The binder, a nanobody, covers a surface of the ribonuclease P protein component from a Bacillota bacterium where a helix rich in charged side chains lies beside β-strands and loops. Every structure and outcome described here is a computational prediction, and none comes from an assay.

Target sequence: MKREFRILKHEEFREILSESPFEKSSCFVIHFRKNGNGKLRIGINVGKRNGGAVTRNKIKRQIRNIVSLHFDFAKPLDLIILVRPTYSPSLYRNAEEELKGLWTKIGERNFEKENEH

Starting nanobody: QVQLVESGGGVVQPGRSLRLSCAASGSTFSDLIMGWYRQAPGKQRELVASIGRSGSRKNYADSVKGRFTISRDNSKNTMYLQMNSLKPEDTAVYYCYARAVTEDEDGYWYVYDYWGQGTQVTVSS

Here is the predicted structure of the unmutated complex.
Amino acid sequence: MKREFRILKHEEFREILSESPFEKSSCFVIHFRKNGNGKLRIGINVGKRNGGAVTRNKIKRQIRNIVSLHFDFAKPLDLIILVRPTYSPSLYRNAEEELKGLWTKIGERNFEKENEH
Amino acid sequence: QVQLVESGGGVVQPGRSLRLSCAASGSTFSDLIMGWYRQAPGKQRELVASIGRSGSRKNYADSVKGRFTISRDNSKNTMYLQMNSLKPEDTAVYYCYARAVTEDEDGYWYVYDYWGQGTQVTVSS
Repeated sequence: MKREFRILKHEEFREILSESPFEKSSCFVIHFRKNGNGKLRIGINVGKRNGGAVTRNKIKRQIRNIVSLHFDFAKPLDLIILVRPTYSPSLYRNAEEELKGLWTKIGERNFEKENEH
Repeated sequence: QVQLVESGGGVVQPGRSLRLSCAASGSTFSDLIMGWYRQAPGKQRELVASIGRSGSRKNYADSVKGRFTISRDNSKNTMYLQMNSLKPEDTAVYYCYARAVTEDEDGYWYVYDYWGQGTQVTVSS
């Protein structure tokens, strides 16, 4: 996932996490907001409760892979993906289905609104 | 740890008003995002209203827009829900909700959710 599609700033994480709407699954919470950048931007958060540094980096790579396969990078949304403590790398296939489902729900909330004139 | 205590529930006739309060303790109140959820018998818990840390950003479920007003007083560590023009379909247990967003020394973000015990609101003729 190219750097231009990543959210890296502390203040952007806090703003999105604090006050933007979200969709929730067993292993993930995705906060989202529309942006003016014409492209998808994604921040991934993995906590110490998910494991040590090697495990957390593996989780980030897994999620970047899923997002690269299933999310539309032309959509003008900022996403923060919070990995809940229930997730571990062995759950990758379950995570793929959960993230696809969340992406669909987020799309319904944003694209239906854009299609209404 | 954050503790949330709701008050102000009761039994009222349709068209009347109630004001719910939620007192928070155990954390810096002004750092919390807060809201009200409700759950009617046999239904899933649903968002009623939410309010940002400063109180300027507010969101409402479509079913309560124009009738309910969320507010907060950061000096009293209390959030409120003013419920006007109550309908029988507003009957539910109302839960106070809070969210804390923290960042650790390694730059990882944690989100902590807190729930109150709930207060019953019954609207019946």

Residues are numbered sequentially along each chain, not by an antibody scheme. At the start, the nanobody's CDR1 and CDR2 loops meet the target helix between R14 and E19, while CDR3 reaches from that helix to target H31, N45 and K48. Each mutant is made from, and compared with, the parent, meaning the best design so far.

## Mutant 1: S54→T

The CDR2 mutation S54→T ranks higher than the starting design and is kept. Neither serine nor threonine makes lasting contact with the target here, so the contacts do not explain the gain.

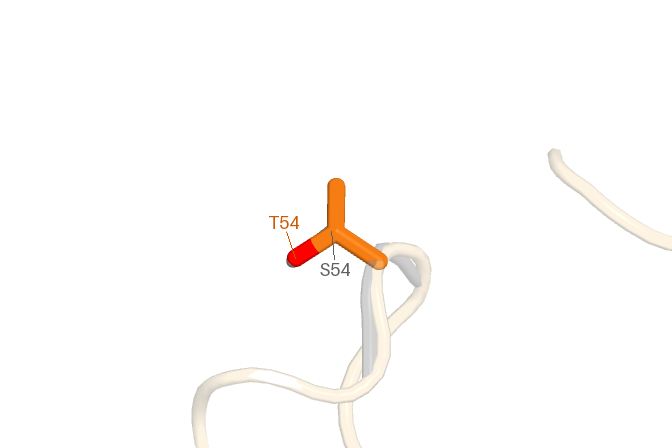
S54→T, with the parent laid onto the new pose, the old side chain gray and the new one orange; target residues, blue in close-ups, are too distant to be drawn. Dashes in these pictures mark polar contacts in a single prediction; the discussion ignores those that don't recur across predictions.

## Mutant 2: W109→Y, V111→L

Together, W109→Y and V111→L in CDR3 are predicted to bind far worse, and the parent stays. Binder W109 lies against target H10, F13, R14, L17 and N45, and binder V111 against target L17 and H31. The mutant cannot be placed reliably on the target. A smaller ring might leave a gap, or leucine might crowd its neighbours, but the pair does not separate these possibilities.

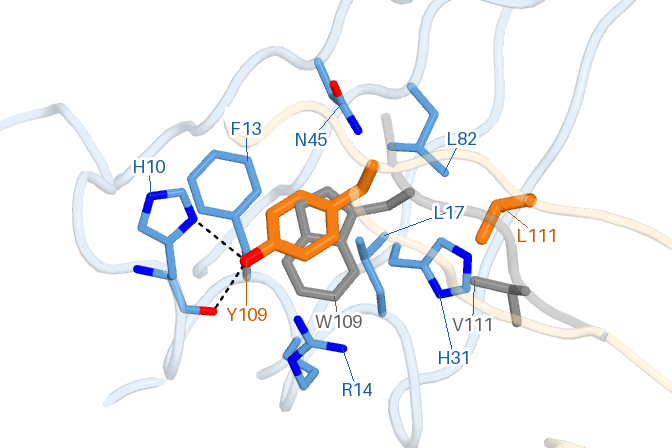
W109→Y and V111→L among target H10, F13, R14, L17, H31, N45 and L82.

## Mutant 3: R53→Y, D106→G

Combining R53→Y in CDR2 with D106→G in CDR3 is predicted to improve binding, and both are carried forward. Binder R53 holds a positive charge near target R14, whereas the neutral tyrosine hydrogen-bonds to target R14 and S18. The glycine gives up a salt bridge to target K48, and binder Y108 gains contact with target V83. Relief of charge repulsion plausibly contributes, though neither mutation is tested alone.

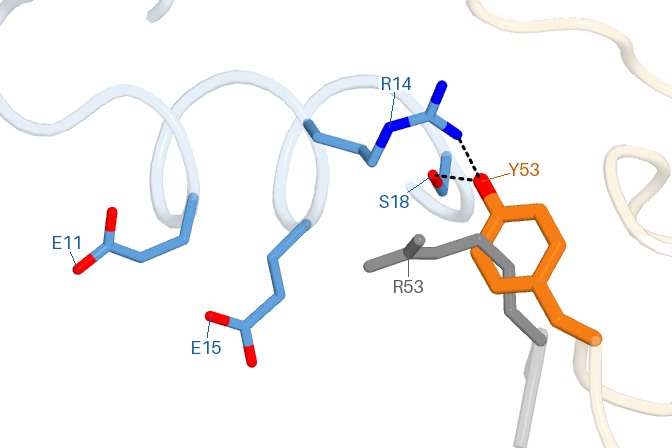
R53→Y beside target E11, R14, E15 and S18.

## Mutant 4: I33→F, Y110→F, D113→E

With I33→F in CDR1 and Y110→F and D113→E in CDR3, predicted binding is about unchanged, so the parent is retained. Binder F33 reaches target E19 as well as S18, binder E113 settles against target F22, and position 110 loses a faint contact with target R49. Binder R57 gains a salt bridge to target E15, but binder Y53 loses its hydrogen bond to target S18. Gains and losses may simply cancel.

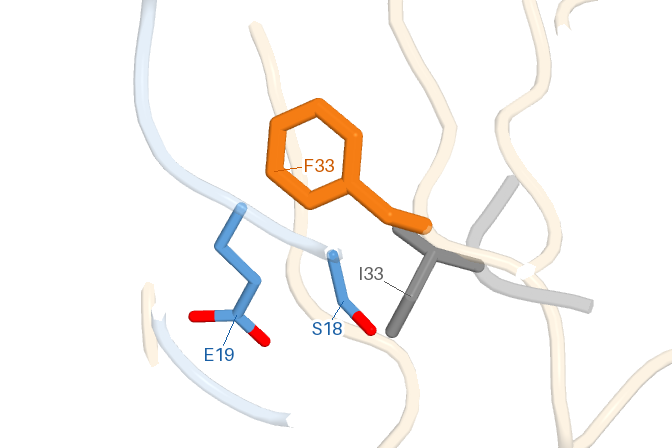
I33→F next to target S18 and E19.

## Mutant 5: I33→S, W109→Y

The mutant carrying I33→S and W109→Y is a better predicted binder and becomes the parent. Binder S33 stays against target S18 and adds a hydrogen bond to its backbone. Binder Y109 keeps most of tryptophan's contacts, including the backbone hydrogen bond to target N45, trades target R14 for L82, and hydrogen-bonds to target H10. Target R14 now forms a salt bridge with binder D31.

Tyrosine can therefore fit at 109. This suggests that mutant 2 suffers from V111→L, or that the tyrosine depends on the other changes made since.

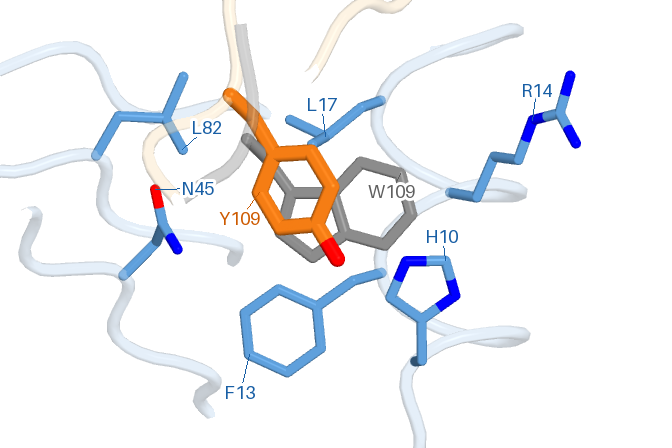
W109→Y surrounded by target H10, F13, R14, L17, N45 and L82.

## Mutant 6: R99→T, E105→W

R99→T with E105→W, both in CDR3, ranks far lower and is discarded. In the parent, binder R99 hydrogen-bonds to the backbone of target L17 and S20, at the end of the helix, while binder E105 only grazes target K48. No dependable pose emerges for the mutant. Threonine is probably too short to make arginine's bonds, although the bulky tryptophan could also interfere.

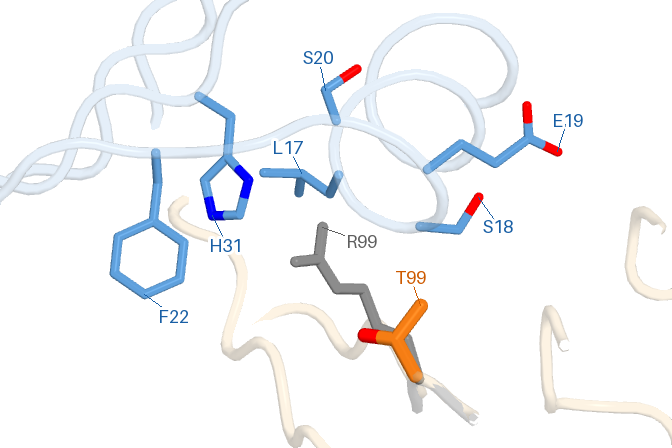
R99→T laid onto the parent's pose, with target L17, S18, E19, S20, F22 and H31.

## Mutant 7: R99→D, Y108→N

R99→D and Y108→N are predicted to destabilize the complex greatly, and neither is kept. The nanobody adopts a different pose, in which D99 lacks arginine's hydrogen bonds and merely brushes target F22, V29 and H31. Where binder Y108 rests on target G47, L82, V83 and R84, the asparagine only skims target N45 and K48. Both the charge reversal and the loss of the ring could remove an anchor.

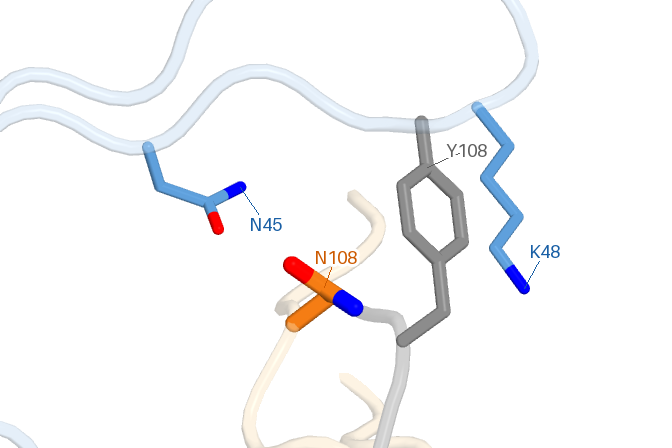
Y108→N near target N45 and K48, with the parent laid onto the new pose.

## Mutant 8: R99→K, Y110→V, V111→L

A far poorer predicted binder results from R99→K, Y110→V and V111→L, so the parent stands. The mutant's placement is too uncertain to give contacts. Lysine keeps the charge but lacks the branched guanidinium group that may let arginine bridge target L17 and S20. Leucine at 111 is again suspect beside target L17 and H31, and losing Y110 may matter despite its marginal contact with target R49 and P85.

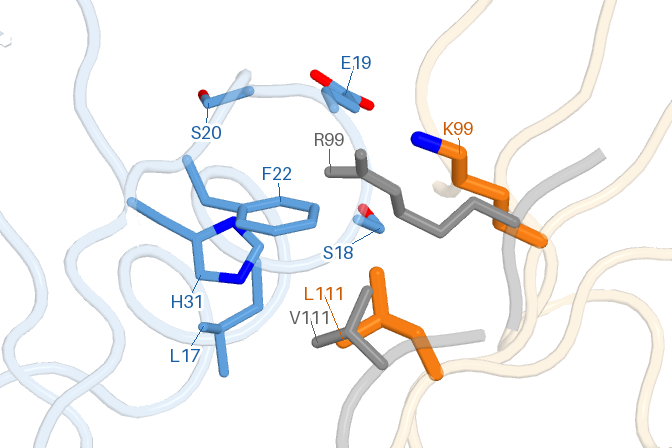
R99→K and V111→L with target L17, S18, E19, S20, F22 and H31.

## Mutant 9: R99→T, E105→K

Pairing R99→T with E105→K is predicted to impair binding severely, and the pair is dropped. The pose shifts, and neither new side chain holds on to the target. Binder S33 also loses its hydrogen bond to target S18, and binder V111 leaves target H31. R99→T has now fared badly with two very different partners, which points to the missing arginine without isolating it.

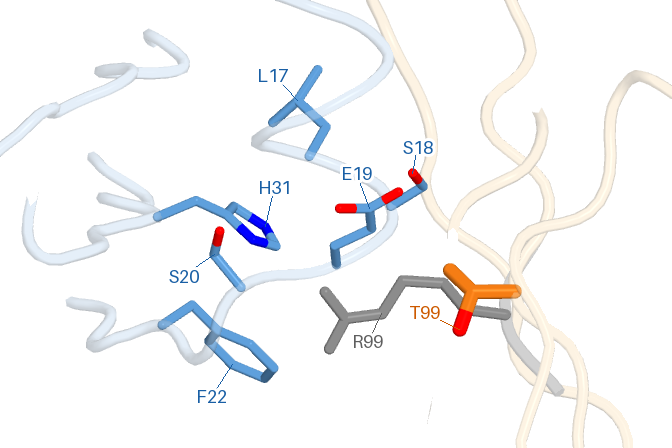
R99→T near target L17, S18, E19, S20, F22 and H31.

## Mutant 10: E103→Y, E105→S

The CDR3 mutations E103→Y and E105→S are predicted to stabilize the complex, giving a new parent. At 103, a hydrogen bond to target H10 gives way to packing against it, which may suit two aromatic side chains. Position 105 remains at the fringe of target K48. Binder Y108 gains contact with target N45 and a hydrogen bond to the backbone of target V83, while binder Y108 and Y109 both leave target L82. Some of the benefit may come from this resettling of the loop.

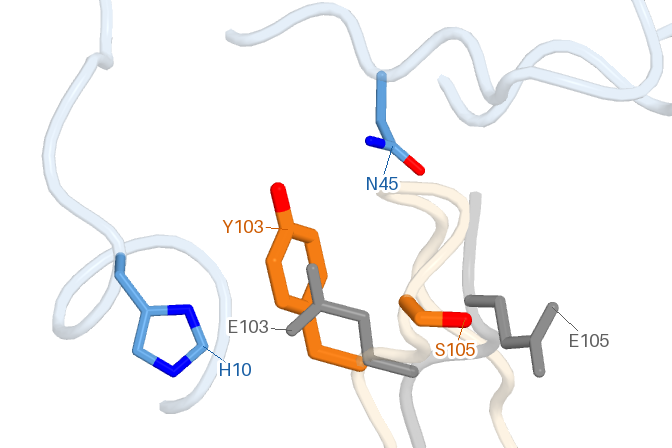
E103→Y and E105→S with target H10 and N45.

## Mutant 11: Y108→W, Y109→H

With Y108→W and Y109→H, the nanobody is predicted to bind much worse, and the parent is unchanged. The pose shifts so that W108 takes over the site on target H10, F13, L17 and N45 formerly held by binder Y109, leaving H109 without a stable partner. Hydrogen bonds from binder S33 to target S18 and from binder G106 to target K48 disappear. The site seems to draw in the larger ring at the cost of the loop's alignment.

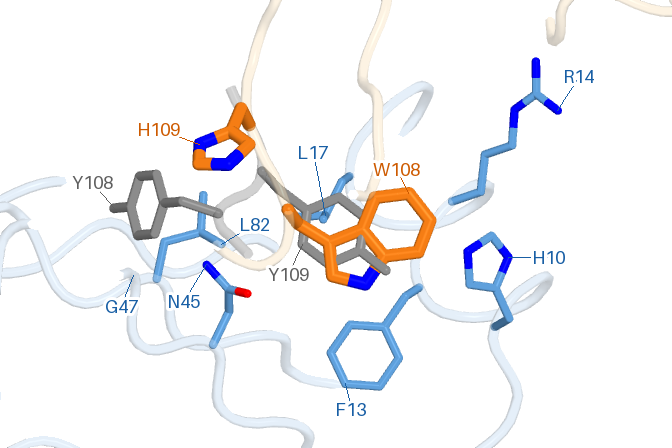
Y108→W and Y109→H among target H10, F13, R14, L17, N45, G47 and L82.

## Mutant 12: R57→K, R99→S, V111→F

The combination of R57→K, R99→S and V111→F ranks far below the parent and is set aside. In CDR2, R57 forms salt bridges with target E15 and E19, whereas lysine scarcely reaches E19. In a shifted pose, binder S99 and F111 both meet target F22, but the hydrogen bonds to target L17 and S20 are gone. Binder D31 and S33 also let go of the helix. New strand contacts apparently cannot replace that grip.

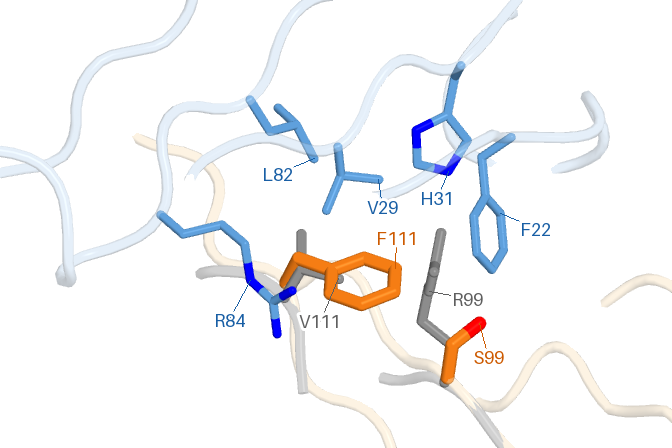
V111→F and R99→S with target F22, V29, H31, L82 and R84, the parent laid onto the new pose.

## Mutant 13: S33→R, Y103→N, G107→K

Introducing S33→R, Y103→N and G107→K is predicted to impair binding greatly, and none is carried forward. In the parent, these positions respectively engage target S18, H10 and N45, the last through the glycine's backbone. The mutant has no trustworthy pose, so the cause is uncertain. Long, positive side chains may not fit where serine and glycine sit close to the target, and asparagine offers H10 no ring.

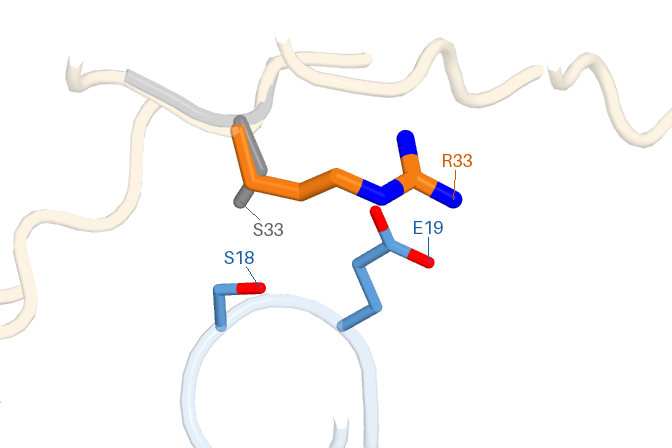
S33→R laid onto the parent's pose, beside target S18 and E19.

## Mutant 14: T28→V, G52→S, A100→L

T28→V, G52→S and A100→L, one in each CDR, yield a better predicted binder, which becomes the parent. Binder positions 28 and 100 have no persistent target contact before or after, and 52 stays just within reach of target E19. The contacts offer no explanation, though an effect on loop shape is possible.

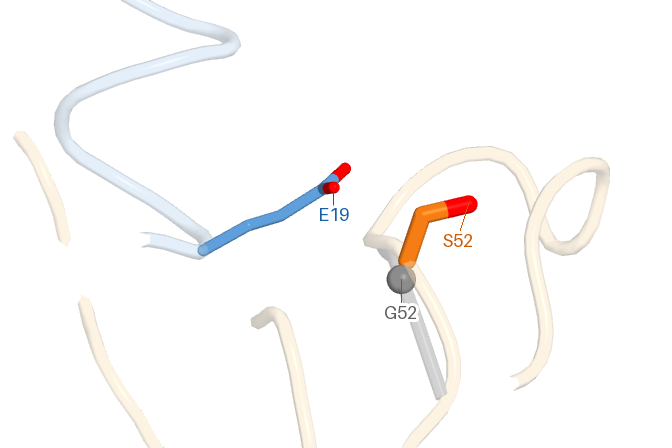
G52→S near target E19.

## Mutant 15: G107→N, Y110→E, D113→Y

The mutant with G107→N, Y110→E and D113→Y ranks lower and is not adopted. Binder E110 gains a salt bridge to target R49, and binder Y113 lies against target F22 and H31, hydrogen-bonding to the latter. However, backbone hydrogen bonds from binder 107 to target N45 and from binder G106 to target K48 are lost. Glycine at 107 may permit a loop conformation worth more than the added contacts.

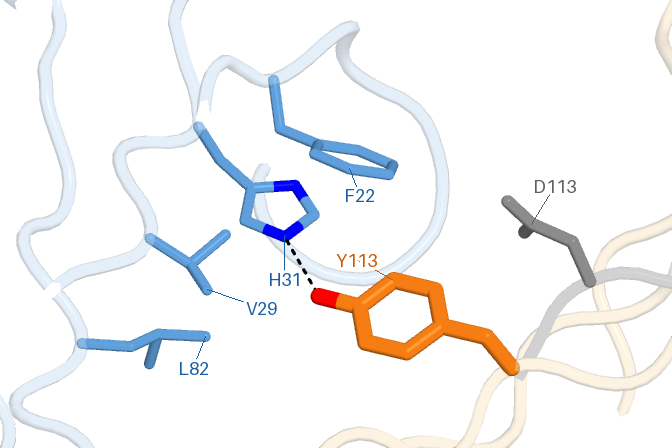
D113→Y with target F22, V29, H31 and L82.

## What the target wants from a binder

The best design is mutant 14, which ranks far higher than the start and has a confidently predicted interface. It carries T28→V, I33→S, G52→S, R53→Y, S54→T, A100→L, E103→Y, E105→S, D106→G and W109→Y.

Final nanobody: QVQLVESGGGVVQPGRSLRLSCAASGSVFSDLSMGWYRQAPGKQRELVASISYTGSRKNYADSVKGRFTISRDNSKNTMYLQMNSLKPEDTAVYYCYARLVTYDSGGYYYVYDYWGQGTQVTVSS

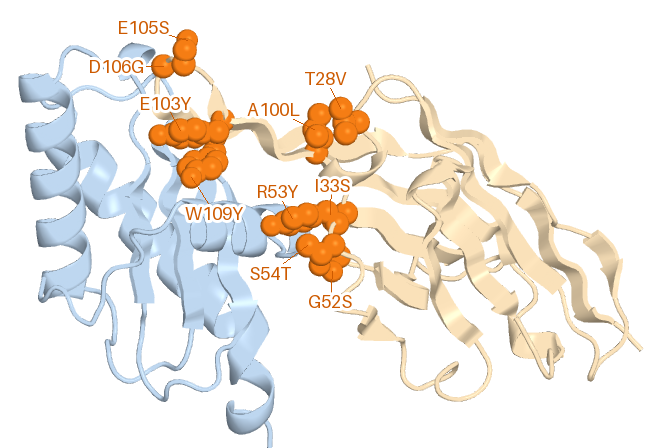
The final complex, with the target pale blue, the binder pale orange and side chains that differ from the start as orange spheres.

Along the helix, the predictions favor complementary charges and hydrogen bonds to the backbone. Binder D31 pairs with target R14, and binder R57 with target E15 and E19. A small hydroxyl side chain at 33 bonds to target S18, a neutral aromatic at 53 covers target R14 and S18, and arginine at 99 reaches target L17 and S20.

Further along CDR3, they favor tyrosines: at 103 against target H10, at 108 against target N45, G47 and V83, and at 109 among target H10, F13, L17 and N45. Compact valines at 101 and 111 cover target L17, while glycines at 106 and 107 bond through their backbones to target K48 and N45.

The predictions disfavor mutants that replace binder R99, enlarge 107 or 111, or change Y108, and they suggest avoiding positive charge beside target R14. These lessons are inferred from grouped mutations, but they share a pattern: extra contacts near target F22 and H31 do not appear to repay a loosened hold on the helix or the loss of CDR3's backbone hydrogen bonds.